The starting design is a helical minibinder of 90 residues, set against the T20D4.11-like domain-containing protein of Caenorhabditis nigoni.

Target: MLDSKLLKFSMAIEFPECRDKMESNKTACFENWDPFPDALDEEKDEKKKEELKKDGCKNYFGKDKCLKKFITETCSEKEWQRFHDHFISYGNFFLSCDFKDV

Starting design: SLKRQFEELVDAIAFFLRRVFRRYLKRGNPKEIREKIEELFEFIYEEEREILKVEDDKELLKKMVEFLEELRERVRKLLEEIREIRRAAQ

This is the structural model for those sequences.
Amino acid sequence: MLDSKLLKFSMAIEFPECRDKMESNKTACFENWDPFPDALDEEKDEKKKEELKKDGCKNYFGKDKCLKKFITETCSEKEWQRFHDHFISYGNFFLSCDFKDV
Amino acid sequence: SLKRQFEELVDAIAFFLRRVFRRYLKRGNPKEIREKIEELFEFIYEEEREILKVEDDKELLKKMVEFLEELRERVRKLLEEIREIRRAAQ
């Protein structure tokens, strides 16, 4: 069943203003934001692949959730919440991440 | 409006997916990988264009759901294809 949050949320963070601000403030957290590492693609052992995926999902918003601080400071707490809610939905829907504690 | 929300959703999803596939677009990867990724984004925007032509809100929502479900399957298949291509190159 398709997640209704994916269809109903405003995409305000994707408006040019916040996105432009984020790209002009290139911090290591945002520049290096990659939901899953290259090691996941190269690992052949299914158990190790699952561990790498869980670690990627756990650090989905960067180490220590550094994206929360970055987006809140660059745009606002409201824009962070929208980013968080939408990208949780995308990660669940497209990448099958379980985000219970993120 | 529903159409504007869909446009914004597609933009956000495209931004997300470009980050997912970013590492595979580096210069050392086989040209086939880049071509497959480009085909995915062509699908995204071509389908968005056709779906935005729908005037009835119920039909529009149905098309949006169908698009998202097909896109999910295409992303899953593309990631597996990329992994196979990279493994064969090792």
């Amino acid at each position: 069943m398709l997640d209704s949050k994916l269809l109903k949320f405003s995409m305000a963070i994707e408006f040019p203003e916040c996105r432009d601000k984020m790209e002009s403030n290139k911090t290591a957290c945002f520049e290096n934001w990659d939901p899953f590492p290259d090691a996941l693609d190269e690992e052949k052992d299914e158990k190790k692949k699952e561990e790498l995926k869980k670690d990627g999902c756990k650090n989905y918003f960067g180490k220590d959730k550094c994206l929360k601080k970055f987006i809140t400071e660059t745009c606002s707490e409201k824009e962070w919440q929208r980013f968080h809610d939408h990208f949780i939905s995308y990660g669940n829907f497209f990448l099958s991440c379980d985000f219970k504690d993120v | 409006s529903l159409k504007r929300q869909f446009e914004e959703l597609v933009d956000a999803i495209a931004f997300f997916l470009r980050r997912v596939f970013r590492r595979y677009l580096k210069r050392g990867n086989p040209k086939e990988i880049r071509e497959k990724i480009e085909e995915l984004f062509e699908f995204i925007y071509e389908e968005e264009r056709e779906i935005l032509k729908v005037e009835d809100d119920k039909e529009l929502l149905k098309k949006m759901v169908e698009f998202l479900e097909e896109l999910r399957e295409r992303v899953r298949k593309l990631l597996e294809e990329i992994r196979e291509i990279r493994r064969a190159a090792q």

The binder's first helix lies along an aromatic surface that includes target F30, W33, F87, Y90 and F94. Its third helix meets target L2, L6, F93 and F94, and arginines from both helices face the acidic target residues D34, D38, D41 and E42. All structures and binding outcomes here are predicted, not measured. Each variant is built on and compared with the parent, the best design up to that point.

## Variant 1: position 12

The change is A to E at position 12, in the first helix, where alanine rests against target M11 and Y90. The variant is predicted to bind far less strongly than the parent. No reliable pose emerges. A larger, charged side chain may be hard to accommodate here in this parent.

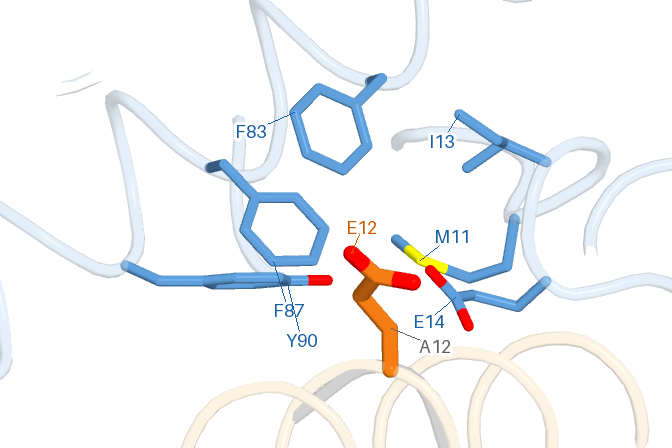
A to E at position 12, laid onto the parent's pose near target M11, F87 and Y90, with the old side chain gray, the new one orange and target residues blue. Each close-up shows one of several predicted models, with close polar atoms joined by dashes; the text goes by what most predictions agree on, which may be fewer bonds.

## Variant 2: position 5

The change is Q to G at position 5, where the first-helix glutamine only grazes target L7. In the prediction, this seems to do little. Glycine just brushes target M11, and there was probably little to lose. The parent stays.

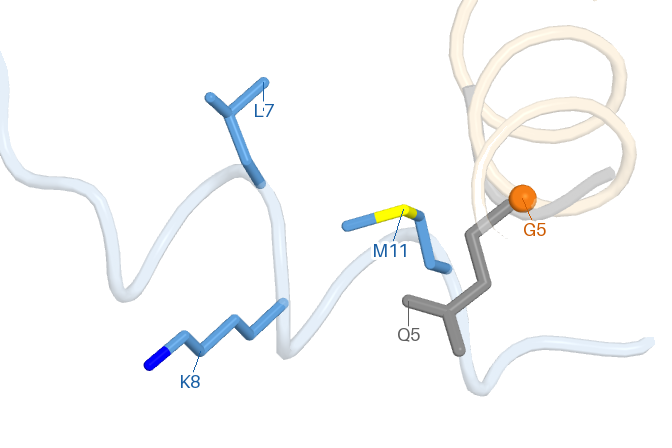
Q to G at position 5, with target L7, K8 and M11.

## Variant 3: position 15

The change is F to A at position 15, whose ring lies against target R19, F30 and F87. This makes predicted binding weaker. Alanine holds no steady contact, the pose shifts, and other packing is lost, including binder F16 against target Y60. The ring likely helps seat the first helix, and it stays.

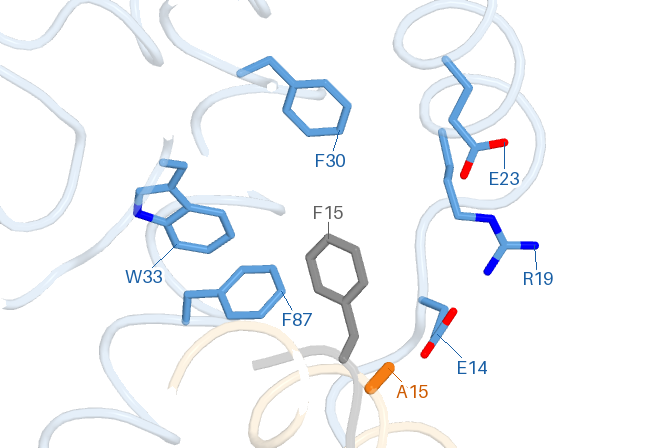
F to A at position 15, with target R19, F30 and F87.

## Variant 4: positions 16 and 68

The changes are F to L at position 16 and L to I at position 68. Binder F16 nestles among target Y60, F87, Y90, F94 and L95, while binder L68, in the third helix, meets target L2, L6 and F93. When the pair is modelled, the complex is greatly destabilized, with no dependable pose. Losing a central aromatic ring is a plausible cause, but the changes cannot be separated. Neither is kept.

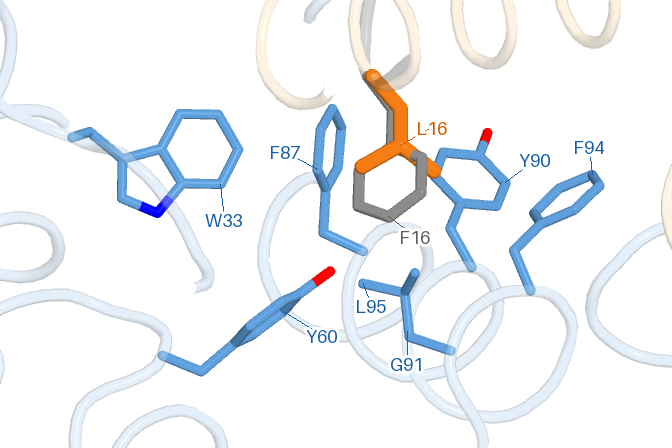
F to L at position 16, laid onto the parent's pose among target Y60, F87, Y90 and F94.

## Variant 5: position 72

The change is R to L at position 72, where the third-helix arginine lies against target F93 and F94. The variant's predicted affinity is far lower than the parent's, and it finds no convincing pose. Arginine's long chain and flat, charged tip can lie along aromatic rings in a way leucine may not reproduce. The arginine stays.

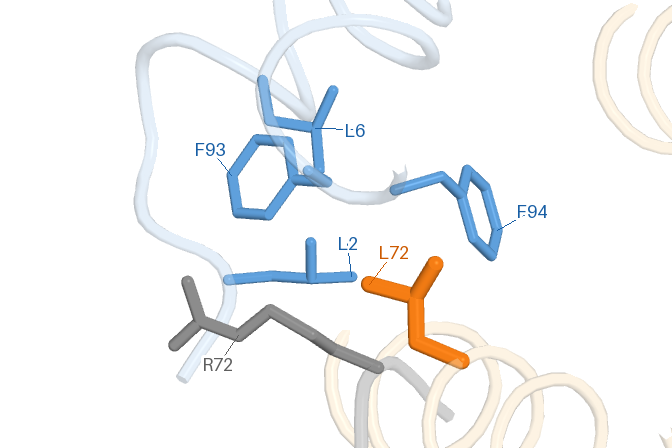
R to L at position 72, with target F93 and F94.

## Variant 6: position 19

The change is R to L at position 19. This first-helix arginine touches target F30 and W33 and hydrogen-bonds to the F30 backbone. The change yields a binder expected to grip the target more firmly than the parent.

Leucine keeps both ring contacts and adds target F87. Binder R22 now bonds to the backbone of target F30 instead of E31, though binder R86 loses its salt bridge to target E42. A compact nonpolar side chain probably suits this aromatic hollow better than a charge does. This variant becomes the parent.

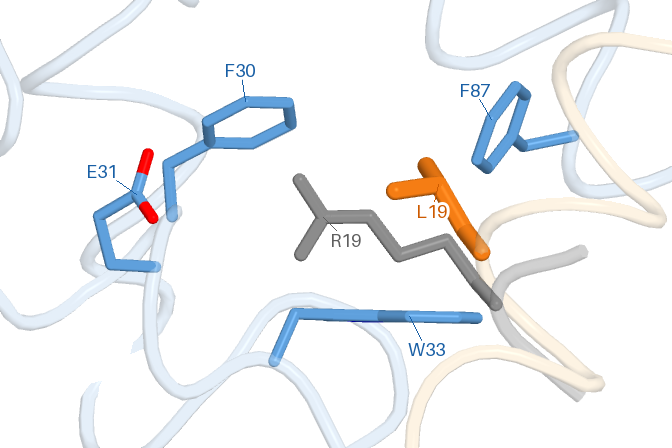
R to L at position 19, with target F30, W33 and F87.

## Variant 7: position 83

The change is R to H at position 83, late in the third helix, where arginine leans on target D41 and forms a salt bridge with it. The modelled variant seems to bind about as strongly as the parent. Histidine keeps the packing without the salt bridge, suggesting that this charge pair is dispensable. The parent stays.

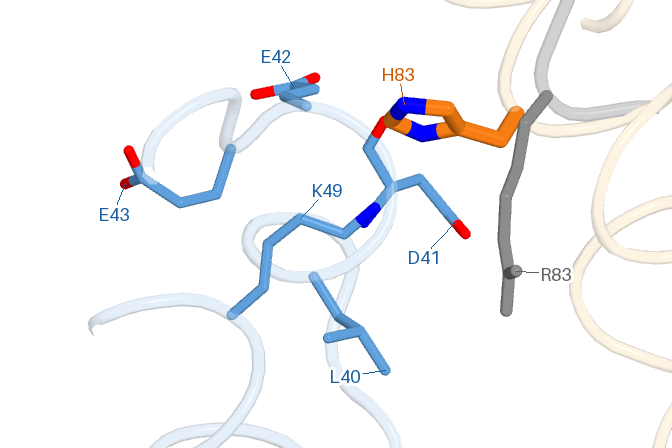
R to H at position 83, with target D41 and E42.

## Variant 8: positions 8 and 68

The changes are E to V at position 8, which only skims target S10 and M11, and L to V at position 68, which contacts target L2 and F93. Together they seem to hurt predicted binding. Binder V8 grazes target A12, V68 reaches only target F93, and binder L9 leaves target L6. Valine's shorter reach and poorer fit in helices could matter at either site. Neither change is kept.

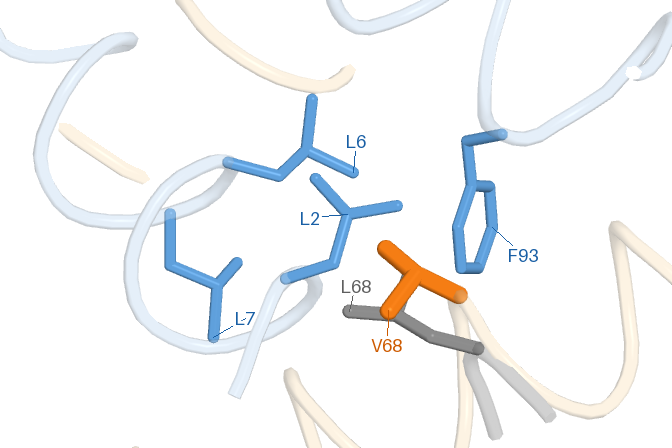
L to V at position 68, with target L2, L6 and F93.

## Variant 9: position 64

The change is M to W at position 64, where the third-helix methionine hardly reaches target L7. This leaves predicted binding little different. Tryptophan settles against target S10, but binder L9 and L68 lose target L6 and L2, respectively. The gain and losses may cancel, and the parent stays.

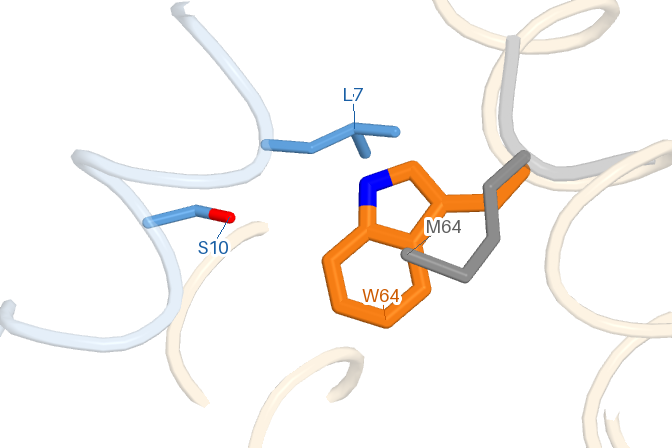
M to W at position 64, with target L7 and S10.

## Variant 10: positions 65 and 87

The changes, both in the third helix, are V to I at position 65, which touches target L2, and R to A at position 87, which hydrogen-bonds to the backbone of target D41. When they are modelled, the complex is essentially unaffected. Neither new residue holds a steady contact, so both old contacts look peripheral. The parent stays.

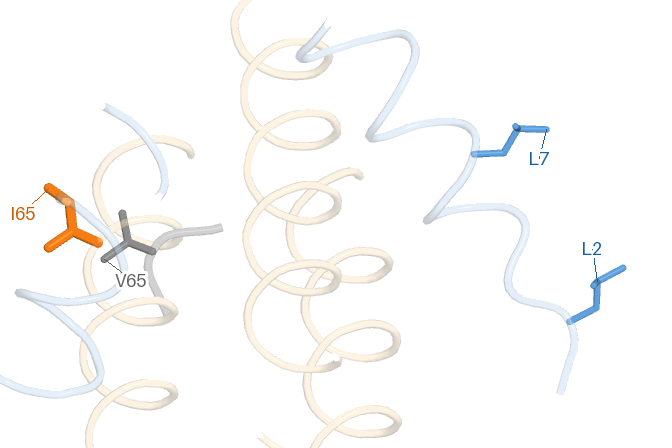
V to I at position 65, with target L2 and L7.

## Variant 11: position 24

The change is Y to E at position 24, where the first-helix tyrosine rests on target D41 and hydrogen-bonds to it. The variant's computed affinity is lower than the parent's. Glutamate makes no lasting contact, and binder R23 stops packing against target P37 and D38. The acidic patch likely repels the new charge, adding to the cost of the lost bond. Tyrosine stays.

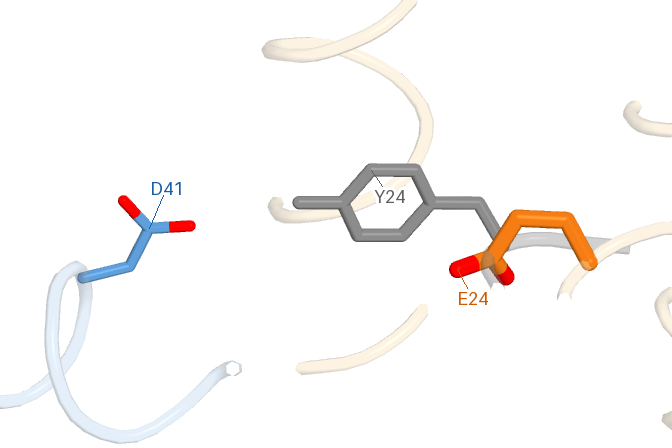
Y to E at position 24, with target D41.

## Variant 12: position 13

The change is I to V at position 13, which sits against target Y90 and F94. This yields a binder predicted to grip about as firmly as the parent. Valine reaches both rings, so isoleucine's extra carbon appears unnecessary. The parent stays.

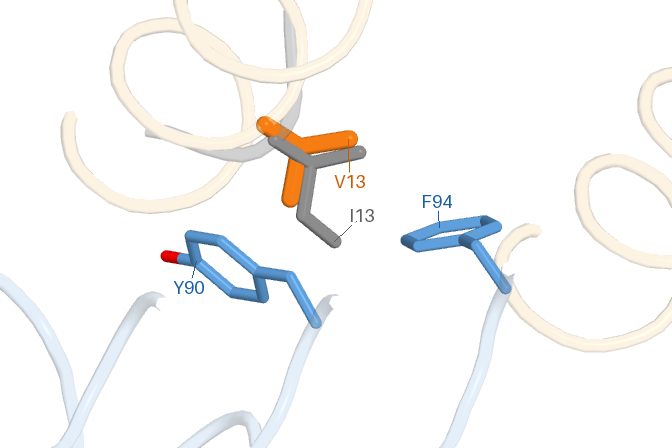
I to V at position 13, with target Y90 and F94.

## Variant 13: positions 15 and 83

The changes are F to M at position 15, which contacts target F15, R19, F30 and F87, and R to M at position 83, which forms a salt bridge with target D41. The modelled variant seems to bind less strongly than the parent. Binder M15 no longer reaches target F87, and binder M83 keeps only packing against target D41. Since histidine at 83 gave up the salt bridge harmlessly, the missing ring at 15 is the likelier cause, though unproven. Neither change is kept.

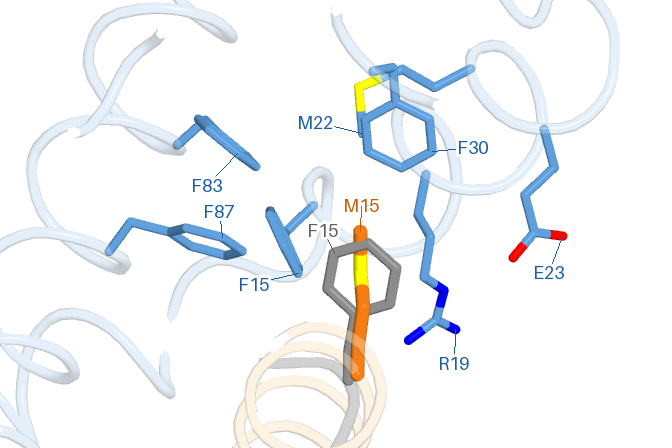
F to M at position 15, with target F15, R19, F30 and F87.

## Variant 14: positions 11 and 90

The changes are D to W at position 11, which forms a salt bridge with target R19, and Q to R at position 90, the binder's last residue, which just brushes target E42. The pair seems to hurt predicted binding.

Binder W11 lies against target F15, R19, M22 and E23 and hydrogen-bonds to E23, while binder R90 pairs with target E42. However, binder F15 loses target R19, and binder L9 and V20 lose target L6 and L95. The new contacts may displace more useful ones, though neither change can be singled out. The parent stays.

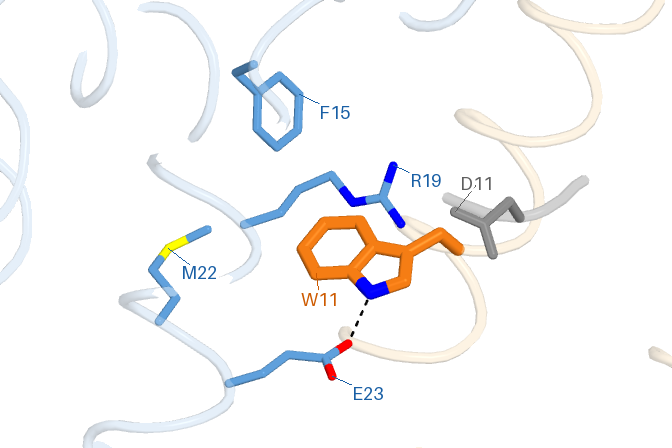
D to W at position 11, with target F15, R19, M22 and E23.

## Variant 15: positions 15 and 23

The changes are F to W at position 15, which contacts target F15, R19, F30 and F87, and R to K at position 23, which touches target P37 and forms salt bridges with target D34, D38 and D41. Together they make predicted binding stronger.

Tryptophan keeps the old contacts, adds target M22, E23 and F83, and hydrogen-bonds to E23. Lysine retains the bridges to target D34 and D38, loses D41, and bonds to the backbone of target F36. The larger ring plausibly fills its pocket better, but neither change is tested alone. Both pass into the new parent.

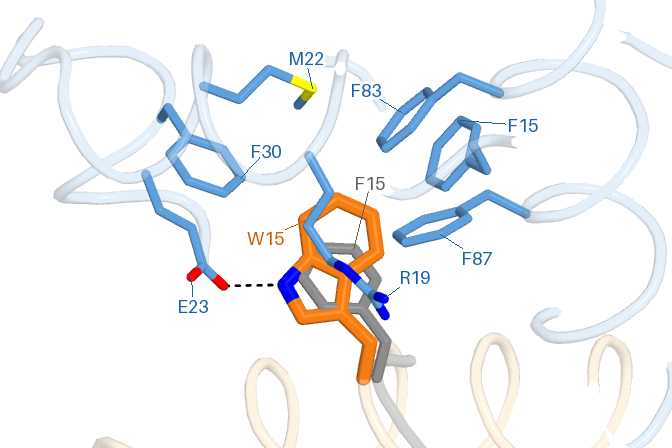
F to W at position 15, with target F15, M22, E23, F30, F83 and F87.

## Variant 16: position 65

The change is V to I at position 65, now alone, where valine still touches target L2. When it is modelled, the complex is largely unaffected. Isoleucine again has no steady contact, which fits a minor role for this position. The parent stays.

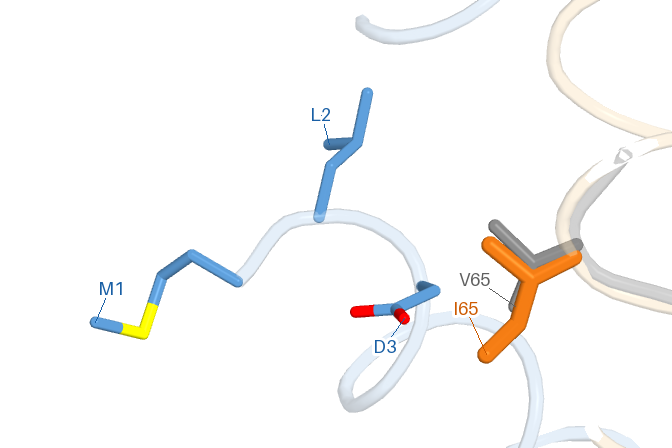
V to I at position 65, with target M1, L2 and D3.

## Variant 17: position 12

The change is A to E at position 12, where alanine now contacts only target Y90. The variant's predicted affinity is about the same as the parent's. Glutamate forms a salt bridge with target R82, hydrogen-bonds to target H86 and Y90, and touches target F15. The cost of drawing a charge out of water may offset these bonds.

The same change was very damaging in the starting design. Perhaps the firmer predicted interface now accommodates it, but the contacts do not settle why. Alanine stays.

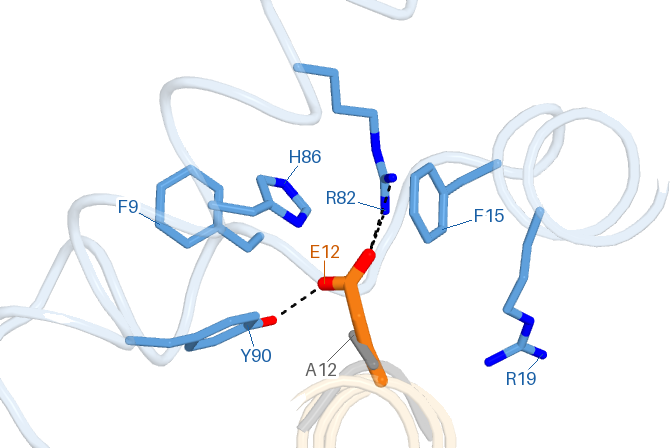
A to E at position 12, with target F15, R82, H86 and Y90.

## Variant 18: positions 12 and 69

The changes are A to E at position 12, beside target Y90, and E to Y at position 69, in the third helix, which only grazes target F93. They yield a binder expected to grip about as firmly as the parent. Binder E12 again bonds to target R82, H86 and Y90. Binder Y69 lies on target F93 and bonds to the backbone of target M1, while binder R76 gains backbone bonds to target F93 and F94. These contacts may be too exposed to add much, and the parent stays.

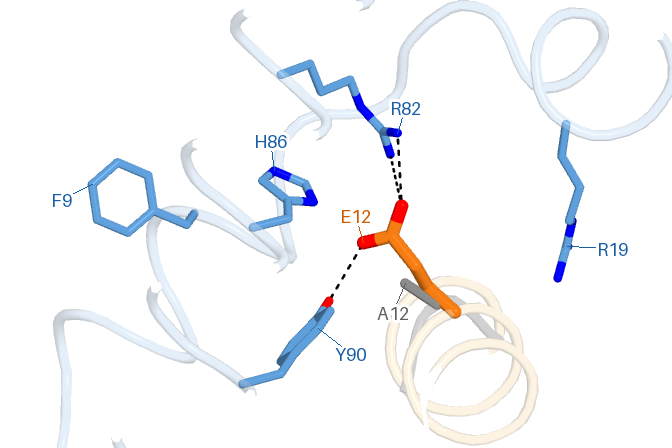
A to E at position 12, with target R82, H86 and Y90.

## Variant 19: position 19

The change is L to F at position 19, where leucine sits among target F30, W33 and F87. The modelled variant seems to bind less strongly than the parent. Phenylalanine touches the same rings, but binder R22 loses its bond to the backbone of target W33. The hollow probably fits leucine better than a bulkier, rigid ring. Leucine stays.

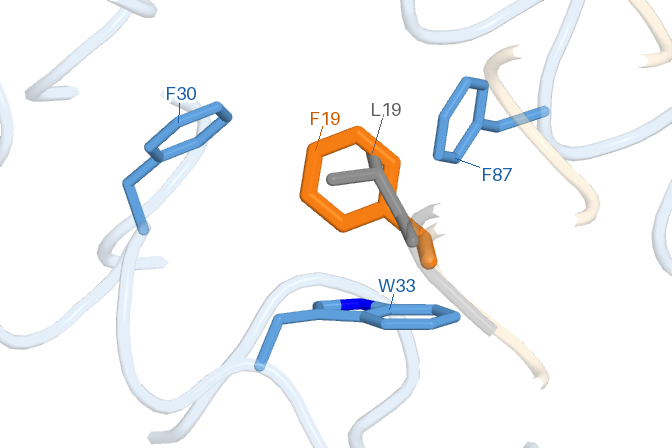
L to F at position 19, with target F30, W33 and F87.

## What this target wants

The best design is variant 15, which carries F to W at position 15, R to L at position 19 and R to K at position 23. It is predicted to bind far better than the starting design, with a confidently modelled interface.

Final design: SLKRQFEELVDAIAWFLRLVFRKYLKRGNPKEIREKIEELFEFIYEEEREILKVEDDKELLKKMVEFLEELRERVRKLLEEIREIRRAAQ

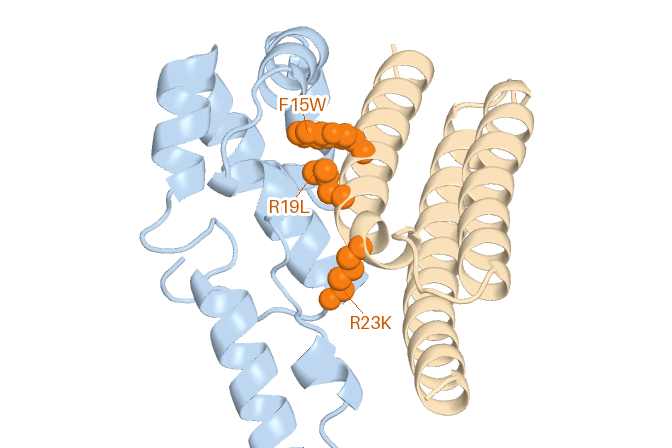
The whole final complex, with the target pale blue, the binder pale orange and side chains that differ from the start as orange spheres.

The predictions favor a nonpolar core on the binder's first helix. Position 15 suits a large aromatic, with tryptophan reaching from target F87 to E23. Position 19 prefers leucine to arginine or phenylalanine against target F30, W33 and F87. Phenylalanine at 16 and leucine at 68 are worth retaining, although each was changed only alongside another residue, while position 13 accepts isoleucine or valine.

Around that core, the predictions favor arginine at 72 against target F93 and F94, a positive side chain at 23 facing target D34 and D38, and tyrosine at 24 bonded to target D41. Binder R22, never varied, bonds to the nearby target backbone. Positions 5, 64, 65, 83 and 87 tolerate the changes tried, and extra contacts from 12 and 69 bring no clear gain.

The predictions argue against shrinking position 15, a bulky ring at 19, an acid at 24 and leucine at 72. Glutamate at 12 is a risk, tolerated only once the rest of the interface has improved.